User: The target is the carrier domain of the nonribosomal peptide synthetase sidC from Aspergillus fumigatus.

Target sequence: SATETKIRDLTATFCGLDVVNVSKGTSFISLGIDSVTAIQFARKLRELQFEIVPSDIMRFPCVGALAEHVDERS

Starting antibody Fv, with VH and VL each numbered sequentially: VH: EVQLVQSGAEVKKPGSSVKVSCKASGYTFTDDFMHWVRQAPGQGLEWIGEIFLDSDKTNYNQKFKDRATLTVDKSTSTAYMELSSLRSEDTAVYYCARERVDIRTGTLTVIWGQGTLVTVSS VL: DIQMTQSPSSVSASVGDRVTITCKASQGIDIFLAWYQQKPGKSPKLLIYAGGRLASGVPSRFSDSGSGTDFTLTISSLQPEDFATYFCQQLFDKTLTFGGGTKVEIK

Co-folded model of the target and the binder:
């Protein structure tokens, strides 16, 4: 989805990865996104106009799950 | 090694504006946030807002959103906070702070400027 | 906005004392809270971040506990350099609010 694509692109940039190496099922934790970095990741998601709090990143721990959550709330 | 250096103290009259600068040295502005925080004499810390250094997008404390403007000049690695329609209660030390997370190590650093005293008096 | 209420506003203590400072959020913030130390005339210094991680160079006598709404900063054995004002800050919401501060003074 469009939401998936935006979150995937951001995840790749945030983690310093090529977007081809970030799948919708890749866990954020496996990419180094933990409770500390989730605060900054959530801020960047808000810059993209997604209403996200840091706990959402832990609850919806991959691109696909988070995008689905964002789409359900819009 | 990395420092945030703020502009000098200012004395302003009510109704005027102030623009405080915050220059980064020892690094290039990257994909990080700059925060602005103020502290009135003898008082606590009050968050004004943040600016995403890459995109210039801002998020403001609602208390300040009609009077505060955060900007960045990437060519000089300098962030700015402008506060308009100054009142005596805006007398405070104004700080910039950069929050950086190294995702490879999970290490958090927060680097603060030295603060800029802004005094608003008739 | 999420209100952060700190208590006490000040505490008098001696070197070696165990000092506790509390911070209460007006709504749940999970573990997303930071603690700062500030000495007079100086910028704040980060102590603890998001779930009890000590910032670089912060001694192990500093710790926190709590989640949800109720948080505690503990200094297990107060040292002369620990006399300062301490602030909590919630990192959960987009408006990052601070507590009112707790001043730790020499008894």
């Amino acid at each position: 989805s469009a939401t998936e694509t935006k979150i995937r692109d951001l995840t790749a940039t945030f983690c310093g990865l090529d977007v081809v190496n970030v799948s919708k099922g890749t866990s954020f934790i496996s990419l180094g996104i933990d409770s500390v970095t989730a605060i900054q990741f959530a801020r960047k998601l808000r810059e993209l106009q997604f209403e996200i709090v840091p706990s959402d990143i832990m609850r919806f721990p991959c691109v696909g799950a988070l995008a689905e959550h964002v789409d359900e709330r819009s | 090694e990395v420092q945030l250096v703020q502009s000098g103290a200012e004395v302003k009259k009510p109704g005027s504006s102030v623009k405080v600068s915050c220059k980064a040295s020892g690094y290039t502005f990257t994909d990080d946030f700059m925060h602005w925080v103020r502290q009135a004499p003898g008082q606590g810390l009050e968050w004004i807002g943040e600016i995403f250094l890459d995109s210039d997008k801002t998020n403001y404390n609602q208390k300040f959103k009609d009077r505060a403007t955060l900007t960045v000049d990437k060519s000089t690695s300098t962030a700015y906070m402008e506060l308009s329609s100054l009142r005596s209660e805006d007398t405070a030390v104004y700080y910039c702070a950069r929050e950086r997370v190294d995702i490879r190590t999970g290490t958090l650093t927060v680097i603060w400027g030295q603060g800029t005293l802004v005094t608003v008096s008739s | 906005d999420i209100q952060m209420t700190q208590s006490p506003s000040s505490v008098s203590a001696s070197v070696g004392d165990r000092v506790t400072i509390t911070c209460k959020a007006s709504q749940g913030i999970d573990i997303f809270l930071a603690w700062y130390q500030q000495k007079p005339g100086k910028s704040p210094k980060l102590l603890i971040y998001a779930g009890g991680r000590l910032a670089s160079g912060v001694p192990s006598r500093f710790s926190d506990s709590g989640s949800g709404t109720d948080f505690t900063l503990t200094i297990s054995s107060l040292q002369p350099e620990d006399f300062a004002t301490y602030f909590c800050q919630q990192l959960f919401d987009k408006t990052l609010t601070f507590g009112g501060g707790t001043k730790v003074e020499i008894k």

Advisor: All structures and binding outcomes here are computed predictions, not assay results.

User: In the first round, do VH Asp32Gln and VL Phe32Asn improve recognition of the target?

Advisor: No, predicted recognition becomes far worse. VL Phe32 lies against the target's Ser35, Ile39, Pro54 and Ser55, while VH Asp32 has no consistent partner. The variant cannot be placed reliably, so its contacts are unknown. Losing the aromatic ring is a plausible cause, though the two substitutions are not separated. The start remains the working design.

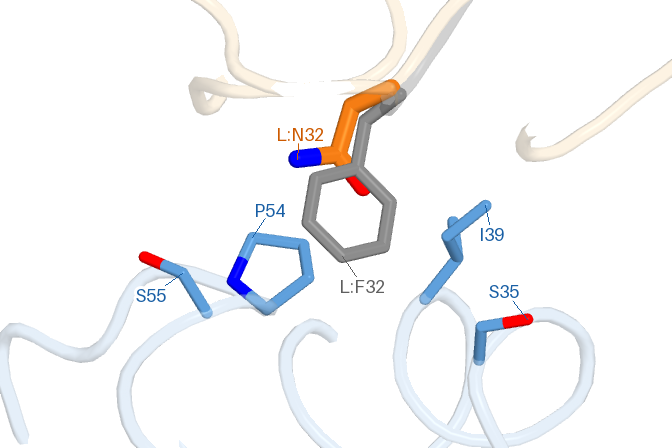
VL Phe32Asn is overlaid on the earlier pose near target Ser35, Ile39, Pro54 and Ser55, with the old side chain gray, the new one orange and target residues blue. Here and below, any dashes link polar atoms that lie close in one sampled model; the discussion ignores those that don't recur across predictions.

User: Would VH Gly106Ser with VL Phe92Tyr tighten or loosen the grip?

Advisor: Tighten it, by prediction, and both enter the working design. In CDR-H3, Gly106 only grazes target Val36, whereas serine hydrogen-bonds to target Asp34. In CDR-L3, tyrosine keeps phenylalanine's packing against target Val53 and adds a hydrogen bond to Ser55. Elsewhere, VH Lys57 bonds to the backbone of target Glu47, VL Lys94 pairs with target Glu51, and VH Ile103 leaves target Gly32. Either new hydroxyl could contribute.

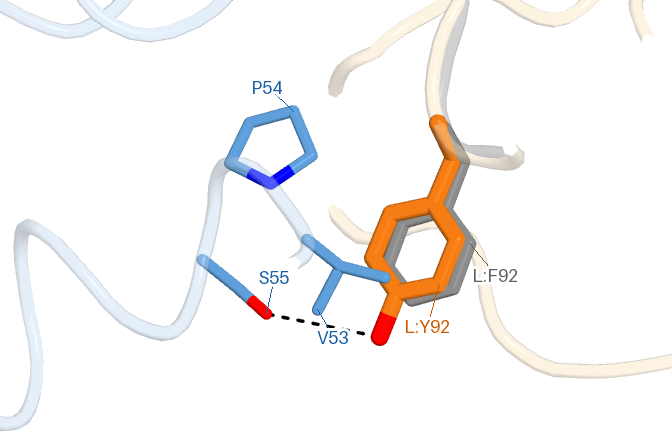
VL Phe92Tyr is shown with target Val53, Pro54 and Ser55.

User: How would you describe the impact of VH Val101Leu on binding?

Advisor: Negative, the prediction suggests, so valine stays. From CDR-H3, it rests against Thr37 and Gln40 on a target helix. Leucine keeps both contacts and also reaches target Phe14, so the contacts alone do not explain the decline.

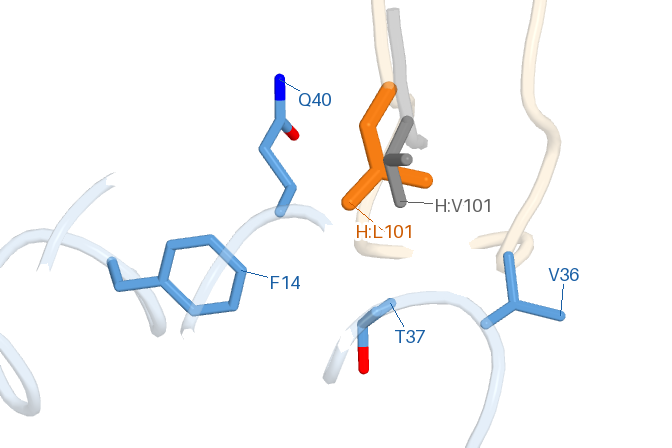
VH Val101Leu is shown with target Phe14, Val36, Thr37 and Gln40.

User: Does VH Glu99Phe confer improved recognition?

Advisor: No; predicted recognition is about the same, and glutamate stays. Its salt bridge from CDR-H3 to target Arg43 gives way to a ring that merely brushes target Gln40, and the bridge from VL Lys94 to target Glu51 also goes. VH Glu50 still pairs with Arg43, which may make a second acid dispensable.

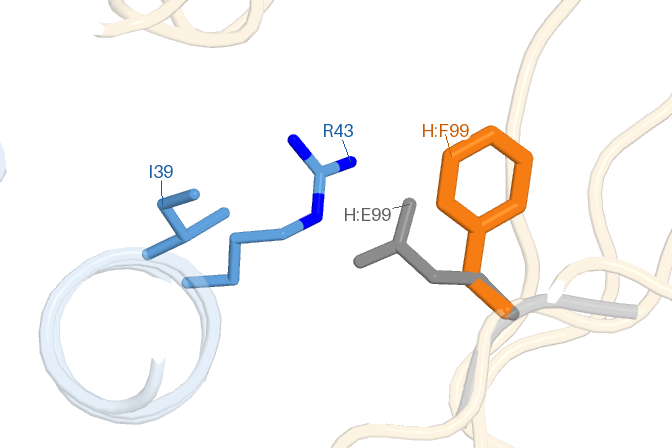
VH Glu99Phe is shown with target Ile39 and Arg43.

User: Would VL Phe32Tyr and VL Leu96Tyr tighten or loosen the hold?

Advisor: They are predicted to tighten it, and both are carried forward. In CDR-L1, Tyr32 still packs against target Ser35, Ile39 and Pro54, dropping Ser55 but hydrogen-bonding to the Ser35 backbone. In CDR-L3, Leu96 scarcely reaches target Arg43, while tyrosine lies against it and hydrogen-bonds to both Arg43 and Arg46. Together these gains seem to outweigh losing VL Arg53's salt bridge to target Asp34 and VL Leu91's contact with target Ile39.

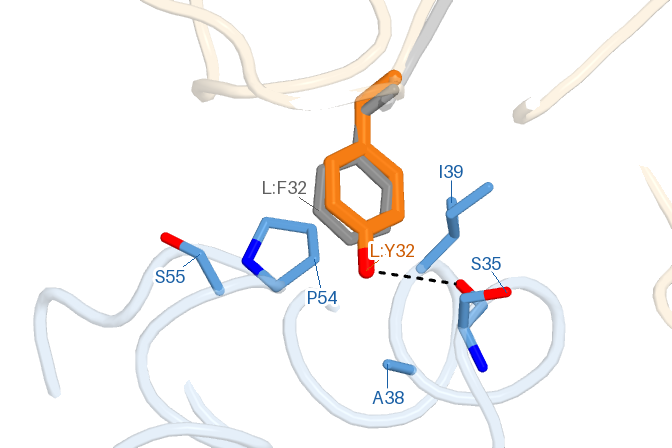
VL Phe32Tyr is shown with target Ser35, Ala38, Ile39, Pro54 and Ser55.

User: What impact do VH Asp32His and VL Ile31Trp have on binding?

Advisor: A strongly negative one is expected, so neither is kept. VH position 32 has no lasting target contact with either residue. In CDR-L1, tryptophan presses against target Ser35, which isoleucine only skims, and VL Tyr32 loses its bond to that backbone. VH Lys57 also loses its bond to target Glu47, and VH Asp54 comes near that like charge, although new salt bridges form to target Lys44 and Asp34. Crowding at Ser35 is a possible cause, but the histidine may share responsibility.

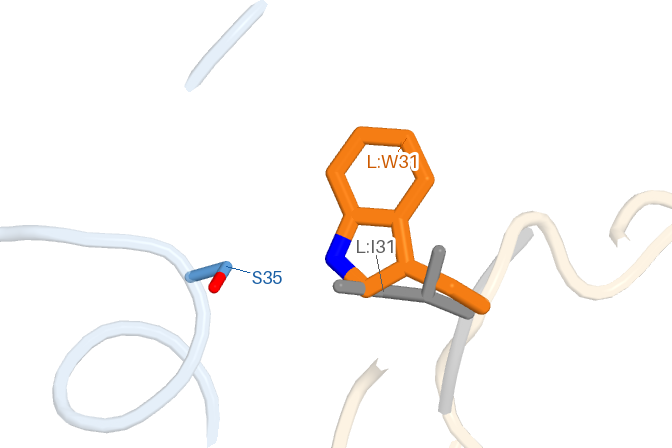
VL Ile31Trp is shown with target Ser35.

User: Does the reversal VL Tyr92Phe improve recognition?

Advisor: No; modelled recognition is essentially unaffected, and tyrosine stays. Phenylalanine keeps the contact with target Val53 but cannot hydrogen-bond to Ser55. That bond appears to matter little here, which points toward VH Ser106 as the source of the second round's gain, though the surrounding design has since changed.

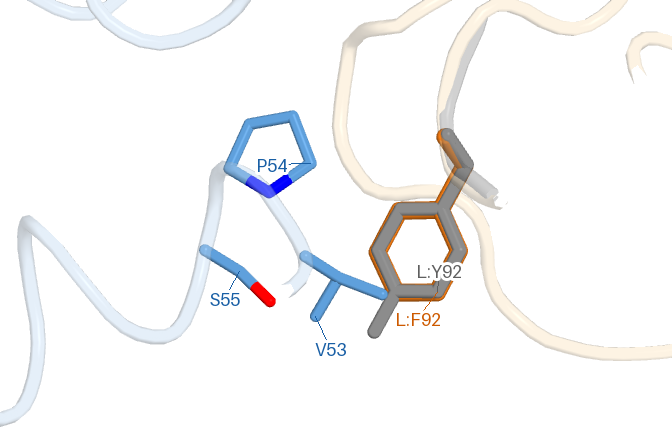
VL Tyr92Phe is shown with target Val53, Pro54 and Ser55.

User: Would VH Asp31Tyr with VH Ile103Glu tighten or loosen the grip?

Advisor: Loosen it, as modelled, so the working design is unchanged. In CDR-H1, position 31 trades a salt bridge with target Lys44 for packing against Thr13, Phe14 and Lys44, plus backbone-mediated hydrogen bonds with Thr13 and Gln40. In CDR-H3, Ile103 sits against target Phe14 and Thr37, which glutamate hardly reaches. VL Tyr32 also loses hold of target Ser35. A charge probably suits the nonpolar Phe14 poorly, but neither substitution is tested alone.

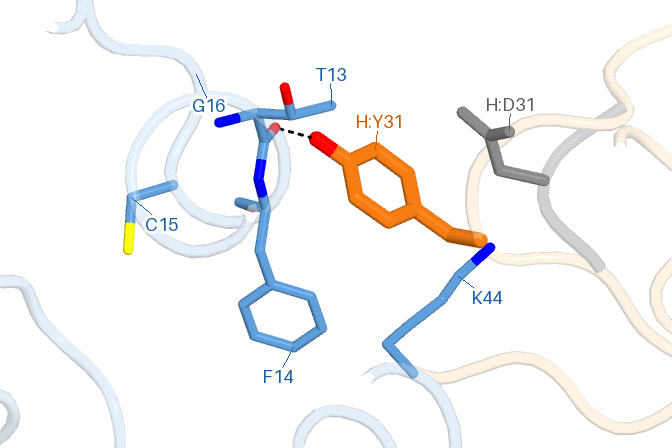
VH Asp31Tyr is shown with target Thr13, Phe14, Cys15, Gly16 and Lys44.

User: How would you describe the impact of VH Asp31Leu with VL Tyr92Phe?

Advisor: Most likely negligible, by prediction, and neither is adopted. Leucine gives up the salt bridge to target Lys44 and finds no stable partner. Phenylalanine stays on target Val53 without the bond to Ser55, which VL Tyr32 now contacts. Both polar links seem expendable.

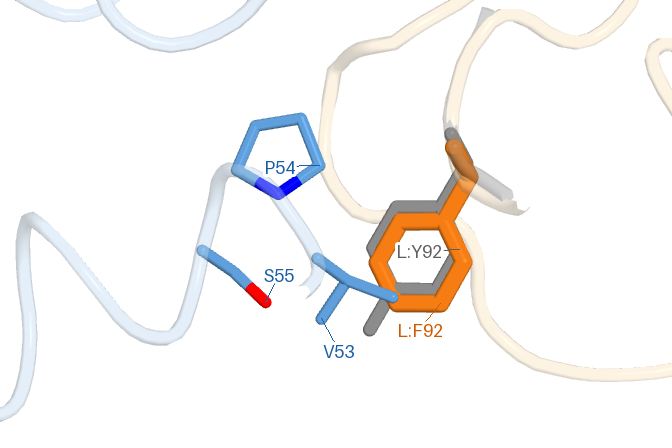
VL Tyr92Phe is shown beside target Val53, Pro54 and Ser55.

User: Do VH Leu108Glu and VL Tyr32Trp confer improved recognition?

Advisor: No, computed recognition worsens sharply, and both are dropped. Leu108 in CDR-H3 lightly touches target Val36 and Ile39, while glutamate grazes only Val36. Tryptophan loses the bond to the target's Ser35 backbone but adds packing against Ala38, Ser55 and Met58. It also hydrogen-bonds to Ser55, as VL Tyr92 ceases to. More contact is no guarantee: the ring's bulk, a charge beside nonpolar residues, or both may be costly.

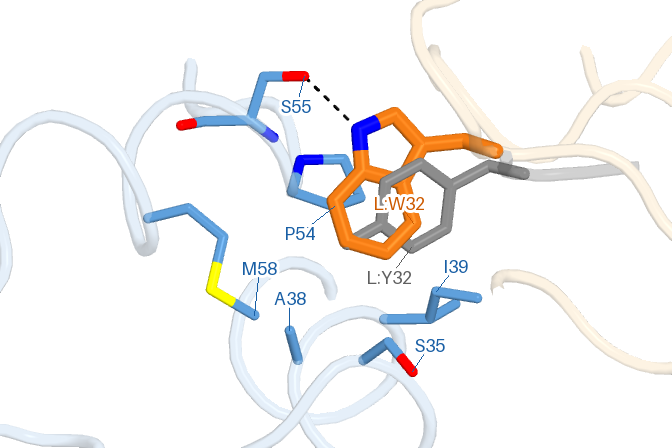
VL Tyr32Trp is shown with target Ser35, Ala38, Ile39, Pro54, Ser55 and Met58.

User: Would VH Phe52Asp tighten or loosen the hold?

Advisor: Tighten it, according to the prediction, and it joins the working design. In CDR-H2, phenylalanine lies against target Arg43 and Glu47. Aspartate forms a salt bridge with target Lys44 while staying against Glu47, despite their like charges. Elsewhere, VH Asp31 gains a backbone hydrogen bond with target Gln40, VL Asp30 meets target Ser55, and VL Lys94 loses target Glu51. This charged helix face probably prefers a small polar side chain to a hydrophobic ring at this spot.

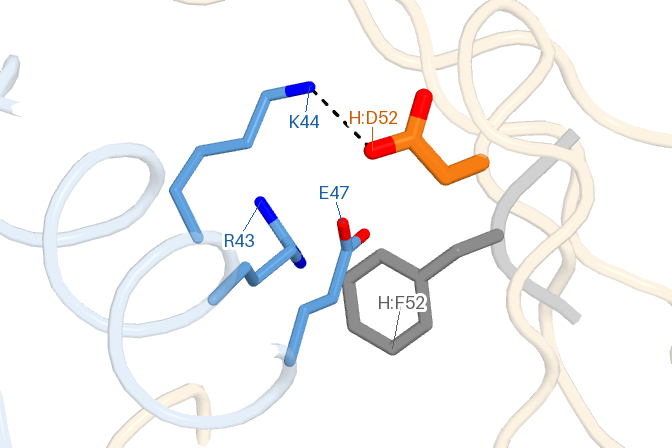
VH Phe52Asp is shown with target Arg43, Lys44 and Glu47.

User: What is the impact of VH Glu50Asp with VH Asp52Asn?

Advisor: It is predicted to be negligible, so neither is kept. The shorter acid at CDR-H2 position 50 still pairs with target Arg43, although VH Glu99 and VL Tyr96 lose their polar links to it. Asn52 exchanges the bridge to target Lys44 for a hydrogen bond to Glu47 and removes the like-charge pairing. This suggests that position 52 need not be charged.

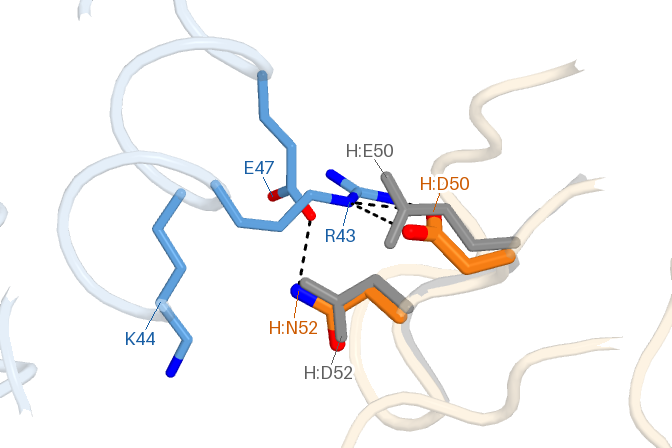
VH Asp52Asn and VH Glu50Asp are shown with target Arg43, Lys44 and Glu47.

User: Does VH Asp31Asn with VH Glu50Asp improve recognition?

Advisor: No; predicted recognition hardly moves, and the working design stands. Asn31 loses the bridge to target Lys44 and the bond to Gln40, which it now just brushes. Asp50 again holds target Arg43 as VH Glu99 and VL Tyr96 let go. New backbone hydrogen bonds, from VH Lys57 to target Arg43 and VH Glu99 to target Gln40, may compensate.

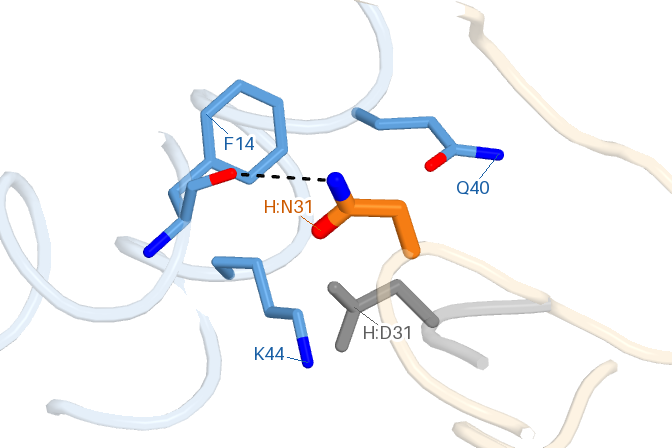
VH Asp31Asn is shown with target Phe14, Gln40 and Lys44.

User: Would VH Arg104Ser tighten or loosen the grip?

Advisor: Likely neither, as computed, and arginine stays. Although this position is in CDR-H3, neither side chain engages the target consistently.

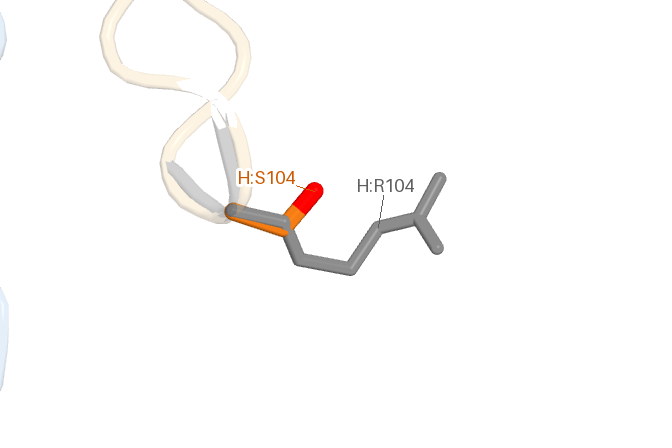
VH Arg104Ser is shown with no target residue near enough to draw.

User: How would you describe the impact of VH Asp31Asn with VH Asp102Thr?

Advisor: Negligible is the expectation, so neither is carried forward. Asn31 keeps the backbone bond with target Gln40 but loses the bridge to Lys44. CDR-H3 position 102 only skims target Thr37 either way. Shifts elsewhere, including a new hydrogen bond from VH His35 to target Arg43, bring no evident net benefit.

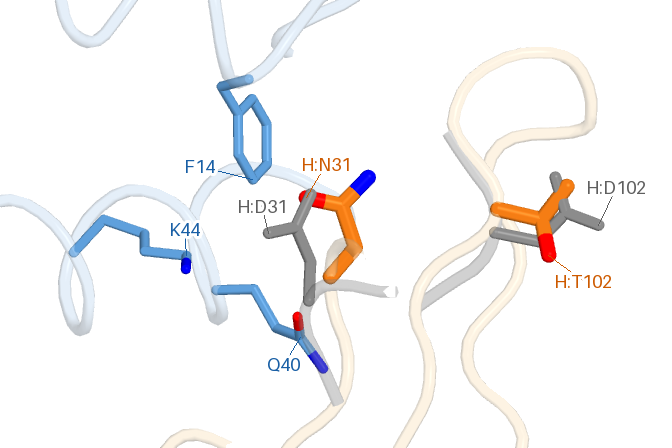
VH Asp31Asn and VH Asp102Thr are shown with target Phe14, Gln40 and Lys44.

User: Which design ranks best overall?

Advisor: The one with VH Phe52Asp and Gly106Ser, plus VL Phe32Tyr, Phe92Tyr and Leu96Tyr. It is predicted to bind far better than the start, with a confidently modelled interface.

Its sequence is: VH: EVQLVQSGAEVKKPGSSVKVSCKASGYTFTDDFMHWVRQAPGQGLEWIGEIDLDSDKTNYNQKFKDRATLTVDKSTSTAYMELSSLRSEDTAVYYCARERVDIRTSTLTVIWGQGTLVTVSS VL: DIQMTQSPSSVSASVGDRVTITCKASQGIDIYLAWYQQKPGKSPKLLIYAGGRLASGVPSRFSDSGSGTDFTLTISSLQPEDFATYFCQQLYDKTYTFGGGTKVEIK

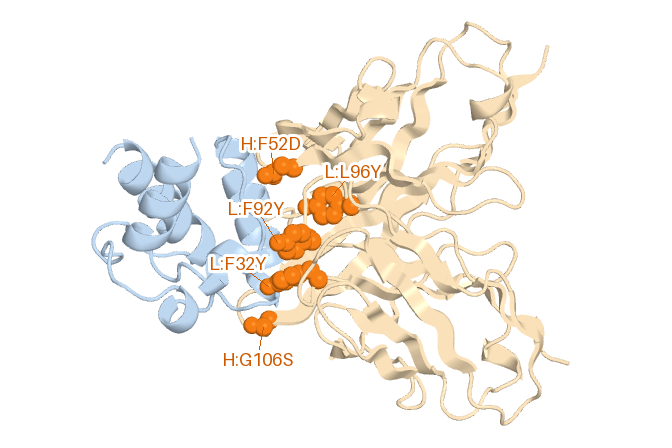
The whole final complex is shown with the target pale blue, the binder pale orange and side chains that differ from the start as orange spheres.

User: What does this target want from a binder?

Advisor: Along the target's charged stretch of Arg43, Lys44, Arg46 and Glu47, the predictions favor a small polar residue at VH 52, the only gain traced to a single substitution. Either acid serves at VH 50, while VH Phe33 and VL Tyr96 supply aromatic packing, with hydrogen bonds from the tyrosine.

Around target Asp34, Ser35 and Ile39, the favored designs offer hydroxyls from VH Ser106 and VL Tyr32. Against target Val53, either phenylalanine or tyrosine serves at VL 92. Near target Thr37 and Phe14, they keep nonpolar VH Val101 and Ile103, with valine preferred to leucine at 101. The salt bridges from VH Asp31 and Glu99 each appear optional.

The predictions disfavor designs with glutamate at VH 103 or 108, tryptophan at VL 31 or 32, or asparagine at VL 32, although each of these warnings rests on a paired substitution.